Designing a minibinder against a DUF4189 domain-containing protein

The surface that the binder covered on this DUF4189 domain-containing protein was a group of beta strands, flanked by loops and part of a helix. It offered backbone hydrogen-bonding groups among small, aromatic and charged side chains. All structures and binding outcomes here were computed rather than measured.

Target sequence: MALLCACLFVASRPISAEGGCPVGYAPSGVGPGGVQGCAPLPGASSPDNATQAGVWADRYGAVATDPHLGILGTSKSMESRSLAEKAALDSCKSQGGLGCKVNAWYRNGCVAMSSGDNAYAVKSGPDQNTATKASMDSCQSDGTTGCHVYYTDCSMSQRVR

Starting binder sequence: MKVRLEKDRYRRNGRTYYSFRVIETDDNGNQTDEVYFGPYPPSERRKGALRALRYLRRRFRRR

The predicted pose of the binder on its target:
């Protein structure tokens, strides 16, 4: 009678929502001034979900490194790509980085960096687990040894109405 | 999705090094991926390039 535990269904499927929006919604585009709405994913419920989407502002993050010195600079939840990149570079330089370069920037989602022998991978995804798994898979994909998650964070869109 | 390979050559303490990056951008304009291979001395430059090309090949095959 209790063959299927209700707890299993609560945790049985990973959430495939795009970053920064509620479950079942994805960013629907960027309006004037970088403001972004959320819209139901394909196959989601009808208009009730759309009317609850609200108005969301894009949030950006970035990762910068000096790979010679092994220094990582980061930024999160910035209002534009250029602000995110500058903040990540400034973070890297403030730690003594002399050749800091942006490795990646991302919008309305999460990022992870996995590092191993003579390699690292920076990946983004809609949530932290997805980004983390992707960065580890990429780090390991050519037989790189010693891969581990070095950094992960999120910059989700922010509801402004 | 757009993918590009970037090669870098640089000097540190009088020595030359190479590095290789495979960079992806999704359809929404997000940079979703960077895989970096390096540093490599000149004697291992080909090794680094081949690692980056193999990763690039795998990425396209997985579409």
């Amino acid at each position: 009678m209790a063959l299927l535990c209700a707890c299993l269904f609560v945790a049985s499927r990973p959430i495939s929502a795009e970053g920064g929006c509620p479950v079942g919604y994805a960013p629907s585009g960027v309006g004037p001034g970088g403001v972004q709405g959320c819209a139901p994913l394909p196959g989601a419920s009808s208009p009730d979900n759309a009317t609850q989407a609200g108005v969301w502002a894009d949030r950006y993050g970035a990762v910068a490194t000096d790979p010679h010195l092994g220094i990582l600079g980061t930024s999160k939840s910035m209002e534009s790509r250029s602000l995110a990149e500058k903040a990540a570079l400034d973070s890297c330089k403030s730690q003594g980085g002399l050749g800091c370069k942006v490795n990646a920037w991302y919008r309305n989602g999460c990022v992870a960096m996995s590092s191993g022998d003579n390699a690292y991978a920076v990946k983004s995804g809609p949530d932290q687990n997805t980004a983390t798994k992707a960065s580890m898979d990429s780090c390991q994909s050519d037989g790189t040894t010693g891969c581990h998650v070095y950094y992960t964070d999120c910059s989700m869109s922010q509801r402004v109405r | 999705m757009k993918v590009r390979l970037e090669k870098d050559r640089y000097r540190r303490n009088g020595r030359t090094y190479y590095s290789f990056r495979v960079i992806e951008t999704d359809d929404n304009g997000n940079q979703t991926d960077e895989v970096y291979f390096g540093p490599y001395p000149p004697s291992e430059r080909r090794k680094g390039a081949l690692r980056a090309l193999r990763y690039l090949r795998r990425r396209f095959r997985r579409r």

In the 63-residue starting binder, Glu34 and Tyr36 of the third strand paired backbone to backbone with target Val122 and Tyr120. Each candidate carried mutations to the parent, meaning the best binder so far.

E34Q improved predicted binding over the starting design. Glutamine kept the contacts with target Asn103 and Val122 and added a hydrogen bond to the backbone of target Val102, plausibly because an amide can donate a hydrogen where a carboxylate cannot. The mutation was kept.

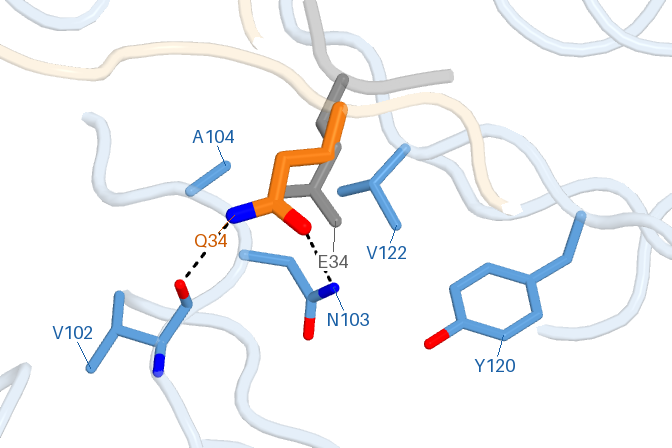
E34Q with target Val102, Asn103 and Val122, showing the old side chain in gray, the new one in orange and target residues in blue. The close-ups each come from a single predicted structure, whose polar contacts are dashed; the text goes by what most predictions agree on, which may be fewer bonds.

The D26Y candidate outperformed the parent in the prediction and replaced it. Neither side chain at this second-strand position touched the target steadily, so the benefit was probably indirect. Binder Asn30 gained a backbone hydrogen bond to target Trp105, and binder Gln31 settled against target Trp105 and Tyr106.

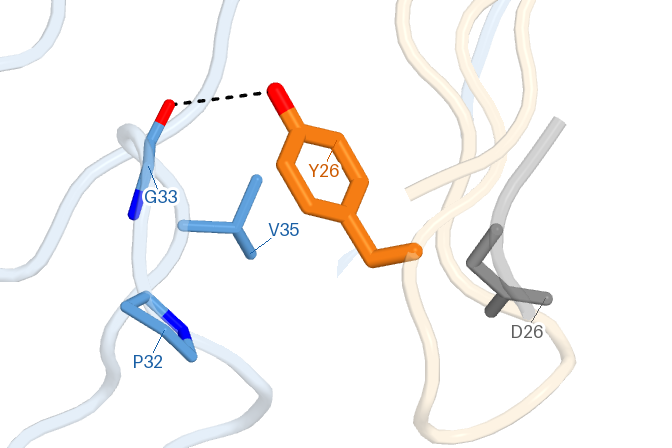
D26Y with target Pro32, Gly33 and Val35.

The binder bearing Q31P was predicted to hold the target far less tightly than the parent. Proline still lay against target Trp105 and Tyr106, but binder Asn30 lost its contacts with Trp105. The rigid ring may have distorted this part of the third strand.

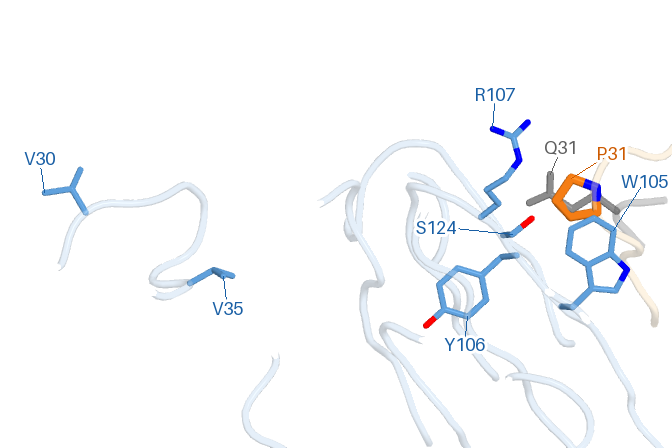
Q31P with target Trp105 and Tyr106.

T32I+F37Y+R59A strengthened modelled binding and was carried forward. Binder Ile32 rested on target Lys123, where threonine had only grazed the surface, and Ala59 removed a positive charge on the helix near that lysine. In the loop, Phe37 had touched target Ala119 and Asp142, whereas Tyr37, with its added hydroxyl, hydrogen-bonded to the backbone of target Gly116, Asp117 and Asn118. The strand pairing slid by one residue, leaving binder positions 33 and 35 opposite target Val122 and Tyr120. No single mutation could be credited.

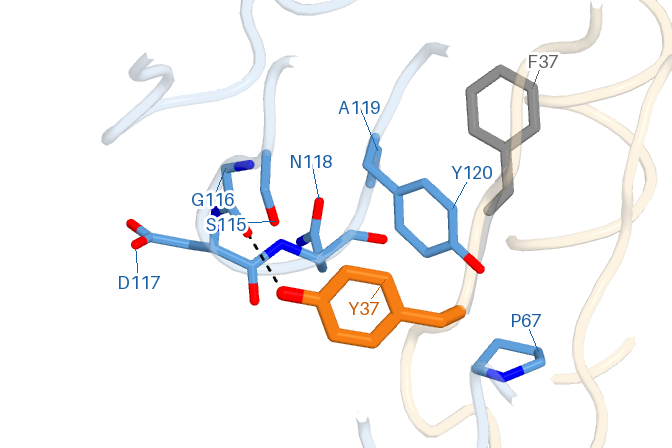
F37Y with target Gly116, Asp117 and Asn118, the old binder laid onto the new pose.

On this new parent, Q31P underperformed in the calculation. Binder Gln31 had been pairing with the backbone of target Trp105 and bonding to those of Val102 and Asn103. Proline, which lacks both a backbone NH and a side-chain amide, instead leaned on target Pro32, Gly33 and Tyr106 in a shifted pose.

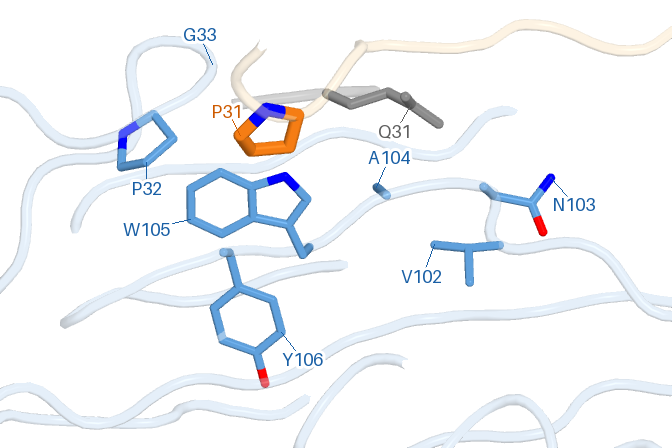
Q31P with target Pro32, Gly33, Asn103, Trp105 and Tyr106.

With Y10F+N30H, the binder was expected to engage less tightly than the parent. Phe10, on the first strand, stayed against target His68. His30 traded asparagine's hydrogen bond to the target Gly33 backbone for contact with target Trp105. The binder moved and its Ser19 and Arg21 lost hydrogen bonds, perhaps to accommodate the larger side chain.

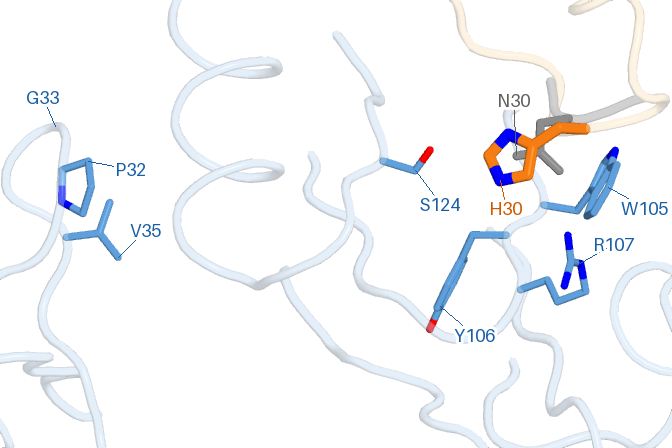
N30H with target Gly33 and Trp105.

Y10F+Q34E+V35I sharply reduced predicted binding. Binder Glu34 gave up glutamine's hydrogen bonds to target Ser138 and formed a salt bridge with target Lys123. Ile35 lost valine's pairing with target Tyr120, while Phe10 stayed on target His68. The strand slid back to its original register, which the new salt bridge apparently could not make up for.

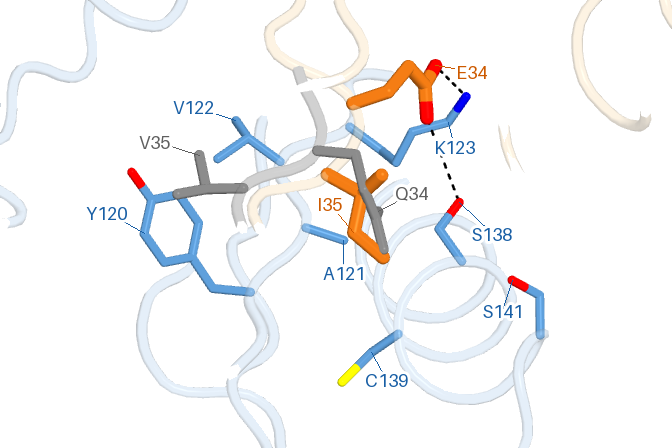
Q34E+V35I with target Tyr120, Val122, Lys123 and Ser138.

The V35F candidate fell far short of the parent in computed binding. Phenylalanine spread across target Ala119, Tyr120, Ala121, Ser138 and Cys139, but valine's backbone pairing with Tyr120 disappeared and the pose changed. The ring was probably too bulky to fit with the strand in place.

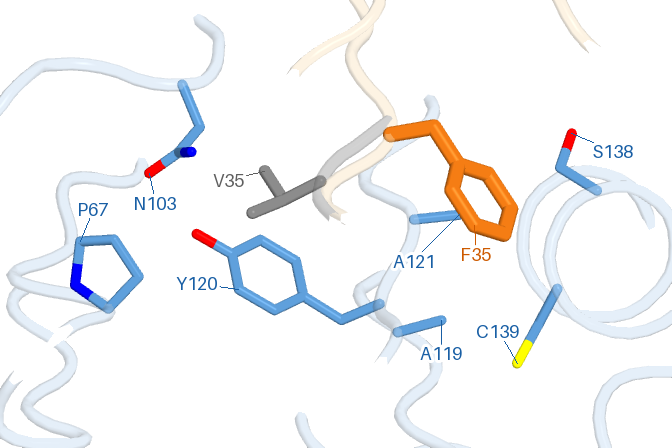
V35F with target Tyr120, Ala121, Ser138 and Cys139.

The binder carrying D33A+Q34H was modelled as binding more tightly and became the parent. Ala33 lost aspartate's hydrogen bond to target Asn103 but still touched it and paired with target Val122. His34 kept a hydrogen bond to target Ser138 and also lay against it and Ala121. Binder Arg21 now bonded to target Asn103, possibly given room by the smaller alanine, though neither mutation was tested alone.

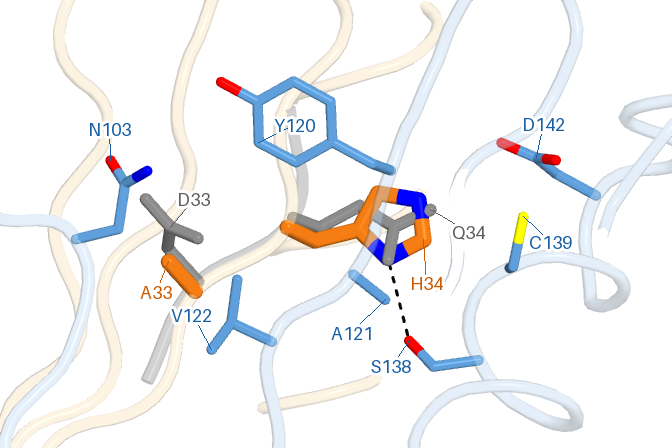
D33A+Q34H with target Asn103, Ala121, Val122 and Ser138.

Y26D+R51K greatly weakened predicted binding. From the binder's helix, Arg51 had bonded to target Asn118 and Thr144 and formed a salt bridge with Asp142. Lysine kept the charge but only brushed the last two, and the binder shifted. Position 26 still made no steady contact, although undoing the earlier gain there may also have mattered.

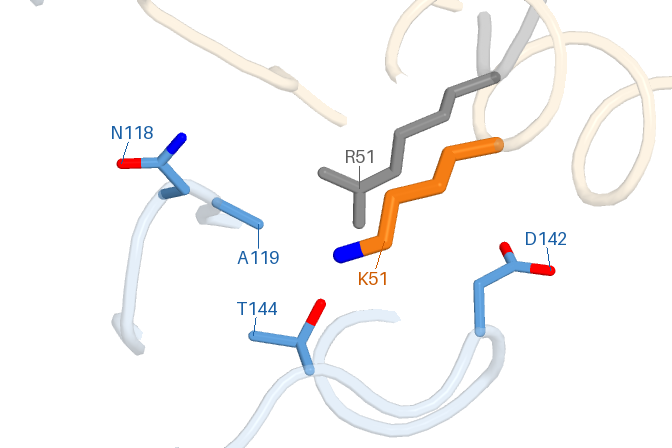
R51K with target Asn118, Asp142 and Thr144.

Y10F alone roughly matched the parent in the prediction and was not adopted. Either ring rested on target His68, so the hydroxyl seemed dispensable. This suggested that the earlier losses involving Y10F came from the accompanying mutations.

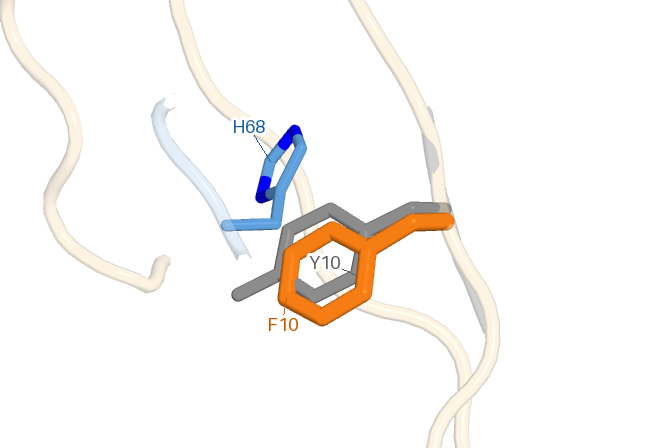
Y10F with target His68.

The binder with I32T+R51G was predicted to grip less tightly than the parent. Thr32 kept isoleucine's contact with target Lys123 but not with Val122, and Gly51 lost arginine's polar bonds. Binder Arg54 and Arg58 formed salt bridges with target Asp142 instead, which may have cushioned the loss.

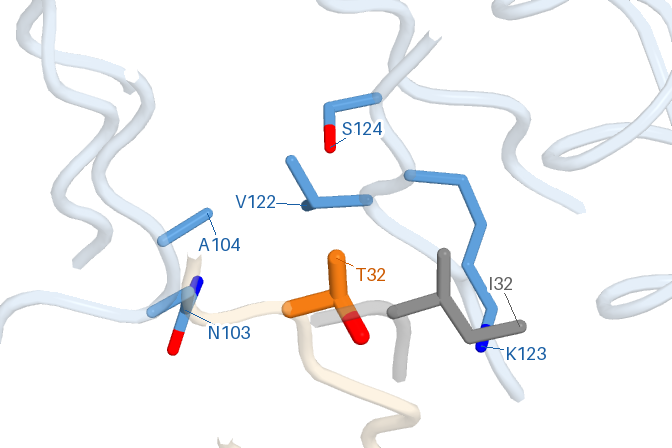
I32T with target Val122 and Lys123.

R21A+Y36R+Y37F cut computed binding severely. In the parent, binder Arg21 had bonded to target Asn103, Tyr36 to target Asp142, and Tyr37 to the backbone of the target loop around Asp117. The candidate could not be placed reliably on the target, so no new contacts were available to explain the result.

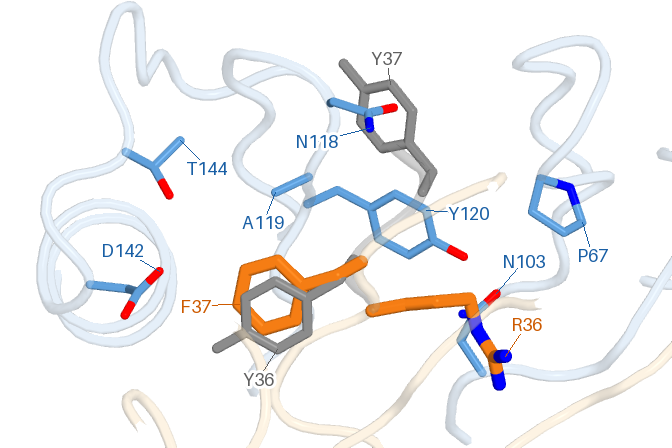
Y36R+Y37F with target Asn118, Ala119, Tyr120 and Asp142.

The Y26D+N30H+R51K candidate trailed the parent by a wide predicted margin. Lys51 touched target Asp142 without arginine's bonds, His30 went to target Trp105 in place of Tyr106 and Ser124, and Asp26 made no steady contact. Binder His34 now paired with target Val122, suggesting that the strand had slipped again.

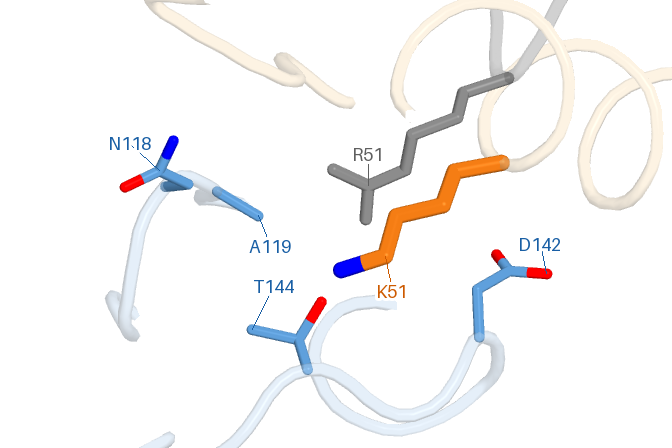
R51K with target Asn118, Ala119, Asp142 and Thr144.

With N30H alone, the binder was expected to bind far less tightly than the parent. Asn30 had rested on target Tyr106 and hydrogen-bonded to target Ser124, and histidine exchanged both for contact with target Trp105. The small amide apparently fitted where the ring did not, which could also have contributed to both earlier losses involving N30H.

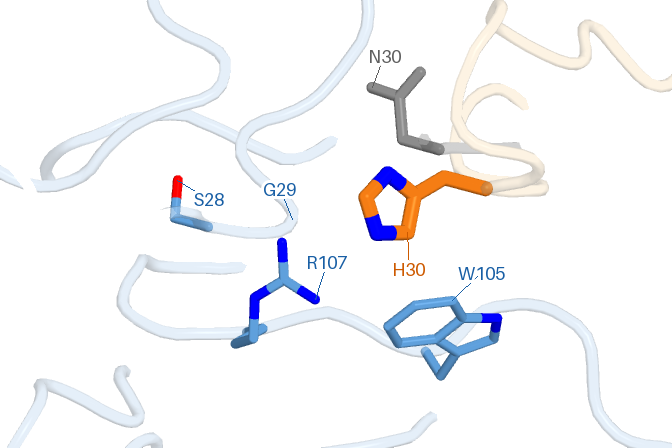
N30H with target Trp105 and Arg107, the old binder laid onto the new pose.

D8E+Y10F+R51K lowered modelled binding. On the first strand, the longer Glu8 still touched target Lys101 but lost aspartate's salt bridge, while Phe10 stayed on target His68. Lys51 scarcely reached target Asn118 and made none of arginine's bonds. Since Y10F alone had been neutral, one or both of the other mutations were probably responsible.

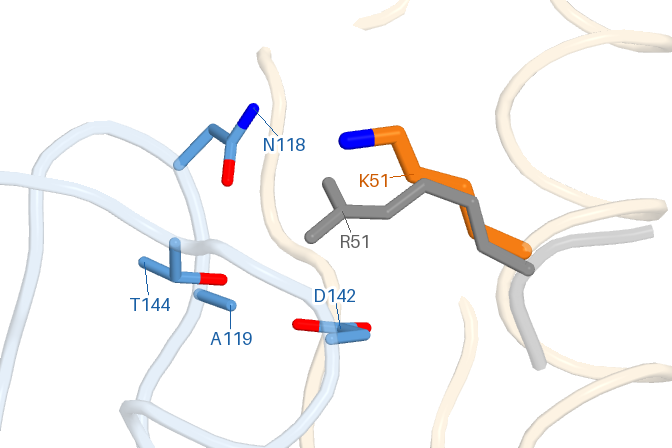
R51K with target Asn118, Asp142 and Thr144.

The best design was the D33A+Q34H candidate, which differed from the start by D26Y+T32I+D33A+E34H+F37Y+R59A. It was predicted to bind far better than the start, with a confidently modelled interface.

Final binder sequence: MKVRLEKDRYRRNGRTYYSFRVIETYDNGNQIAHVYYGPYPPSERRKGALRALRYLRRAFRRR

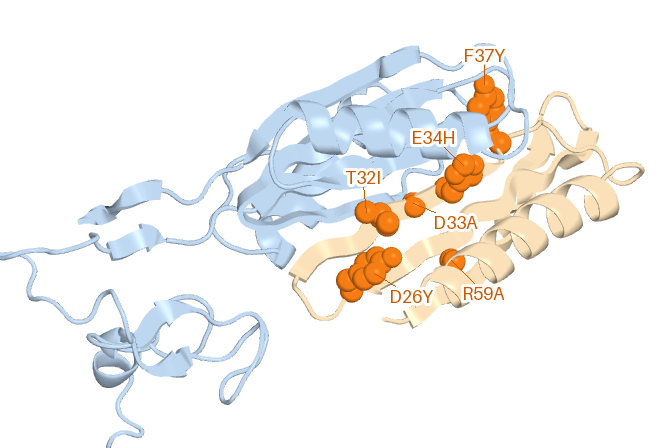
The final complex, with the target in pale blue, the binder in pale orange and side chains that differ from the start as orange spheres.

The predictions favored a binder whose third strand paired with target Trp105, Val122 and Tyr120 through positions 31, 33 and 35. Along that strand, the preferred set was a small amide at 30, glutamine at 31, a hydrophobic side chain at 32, alanine at 33, a hydrogen-bonding ring at 34 and a compact valine at 35. Around it, they favored tyrosines at 36 and 37 for target Asp142 and the loop backbone, arginine at 51 to span target Asn118, Asp142 and Thr144, aspartate at 8 for target Lys101, and either tyrosine or phenylalanine at 10 for target His68. Tyrosine at 26 helped without steady contact. Many of these preferences, including that for Arg51, rested on combined mutations.

The predictions disfavored proline at binder position 31, histidine at 30 and phenylalanine at 35, and, less certainly, a negative charge at 34, lysine or glycine at 51 and a positive charge at 59. Extra side-chain contact did not appear to repay the loss of the strand's backbone pairing.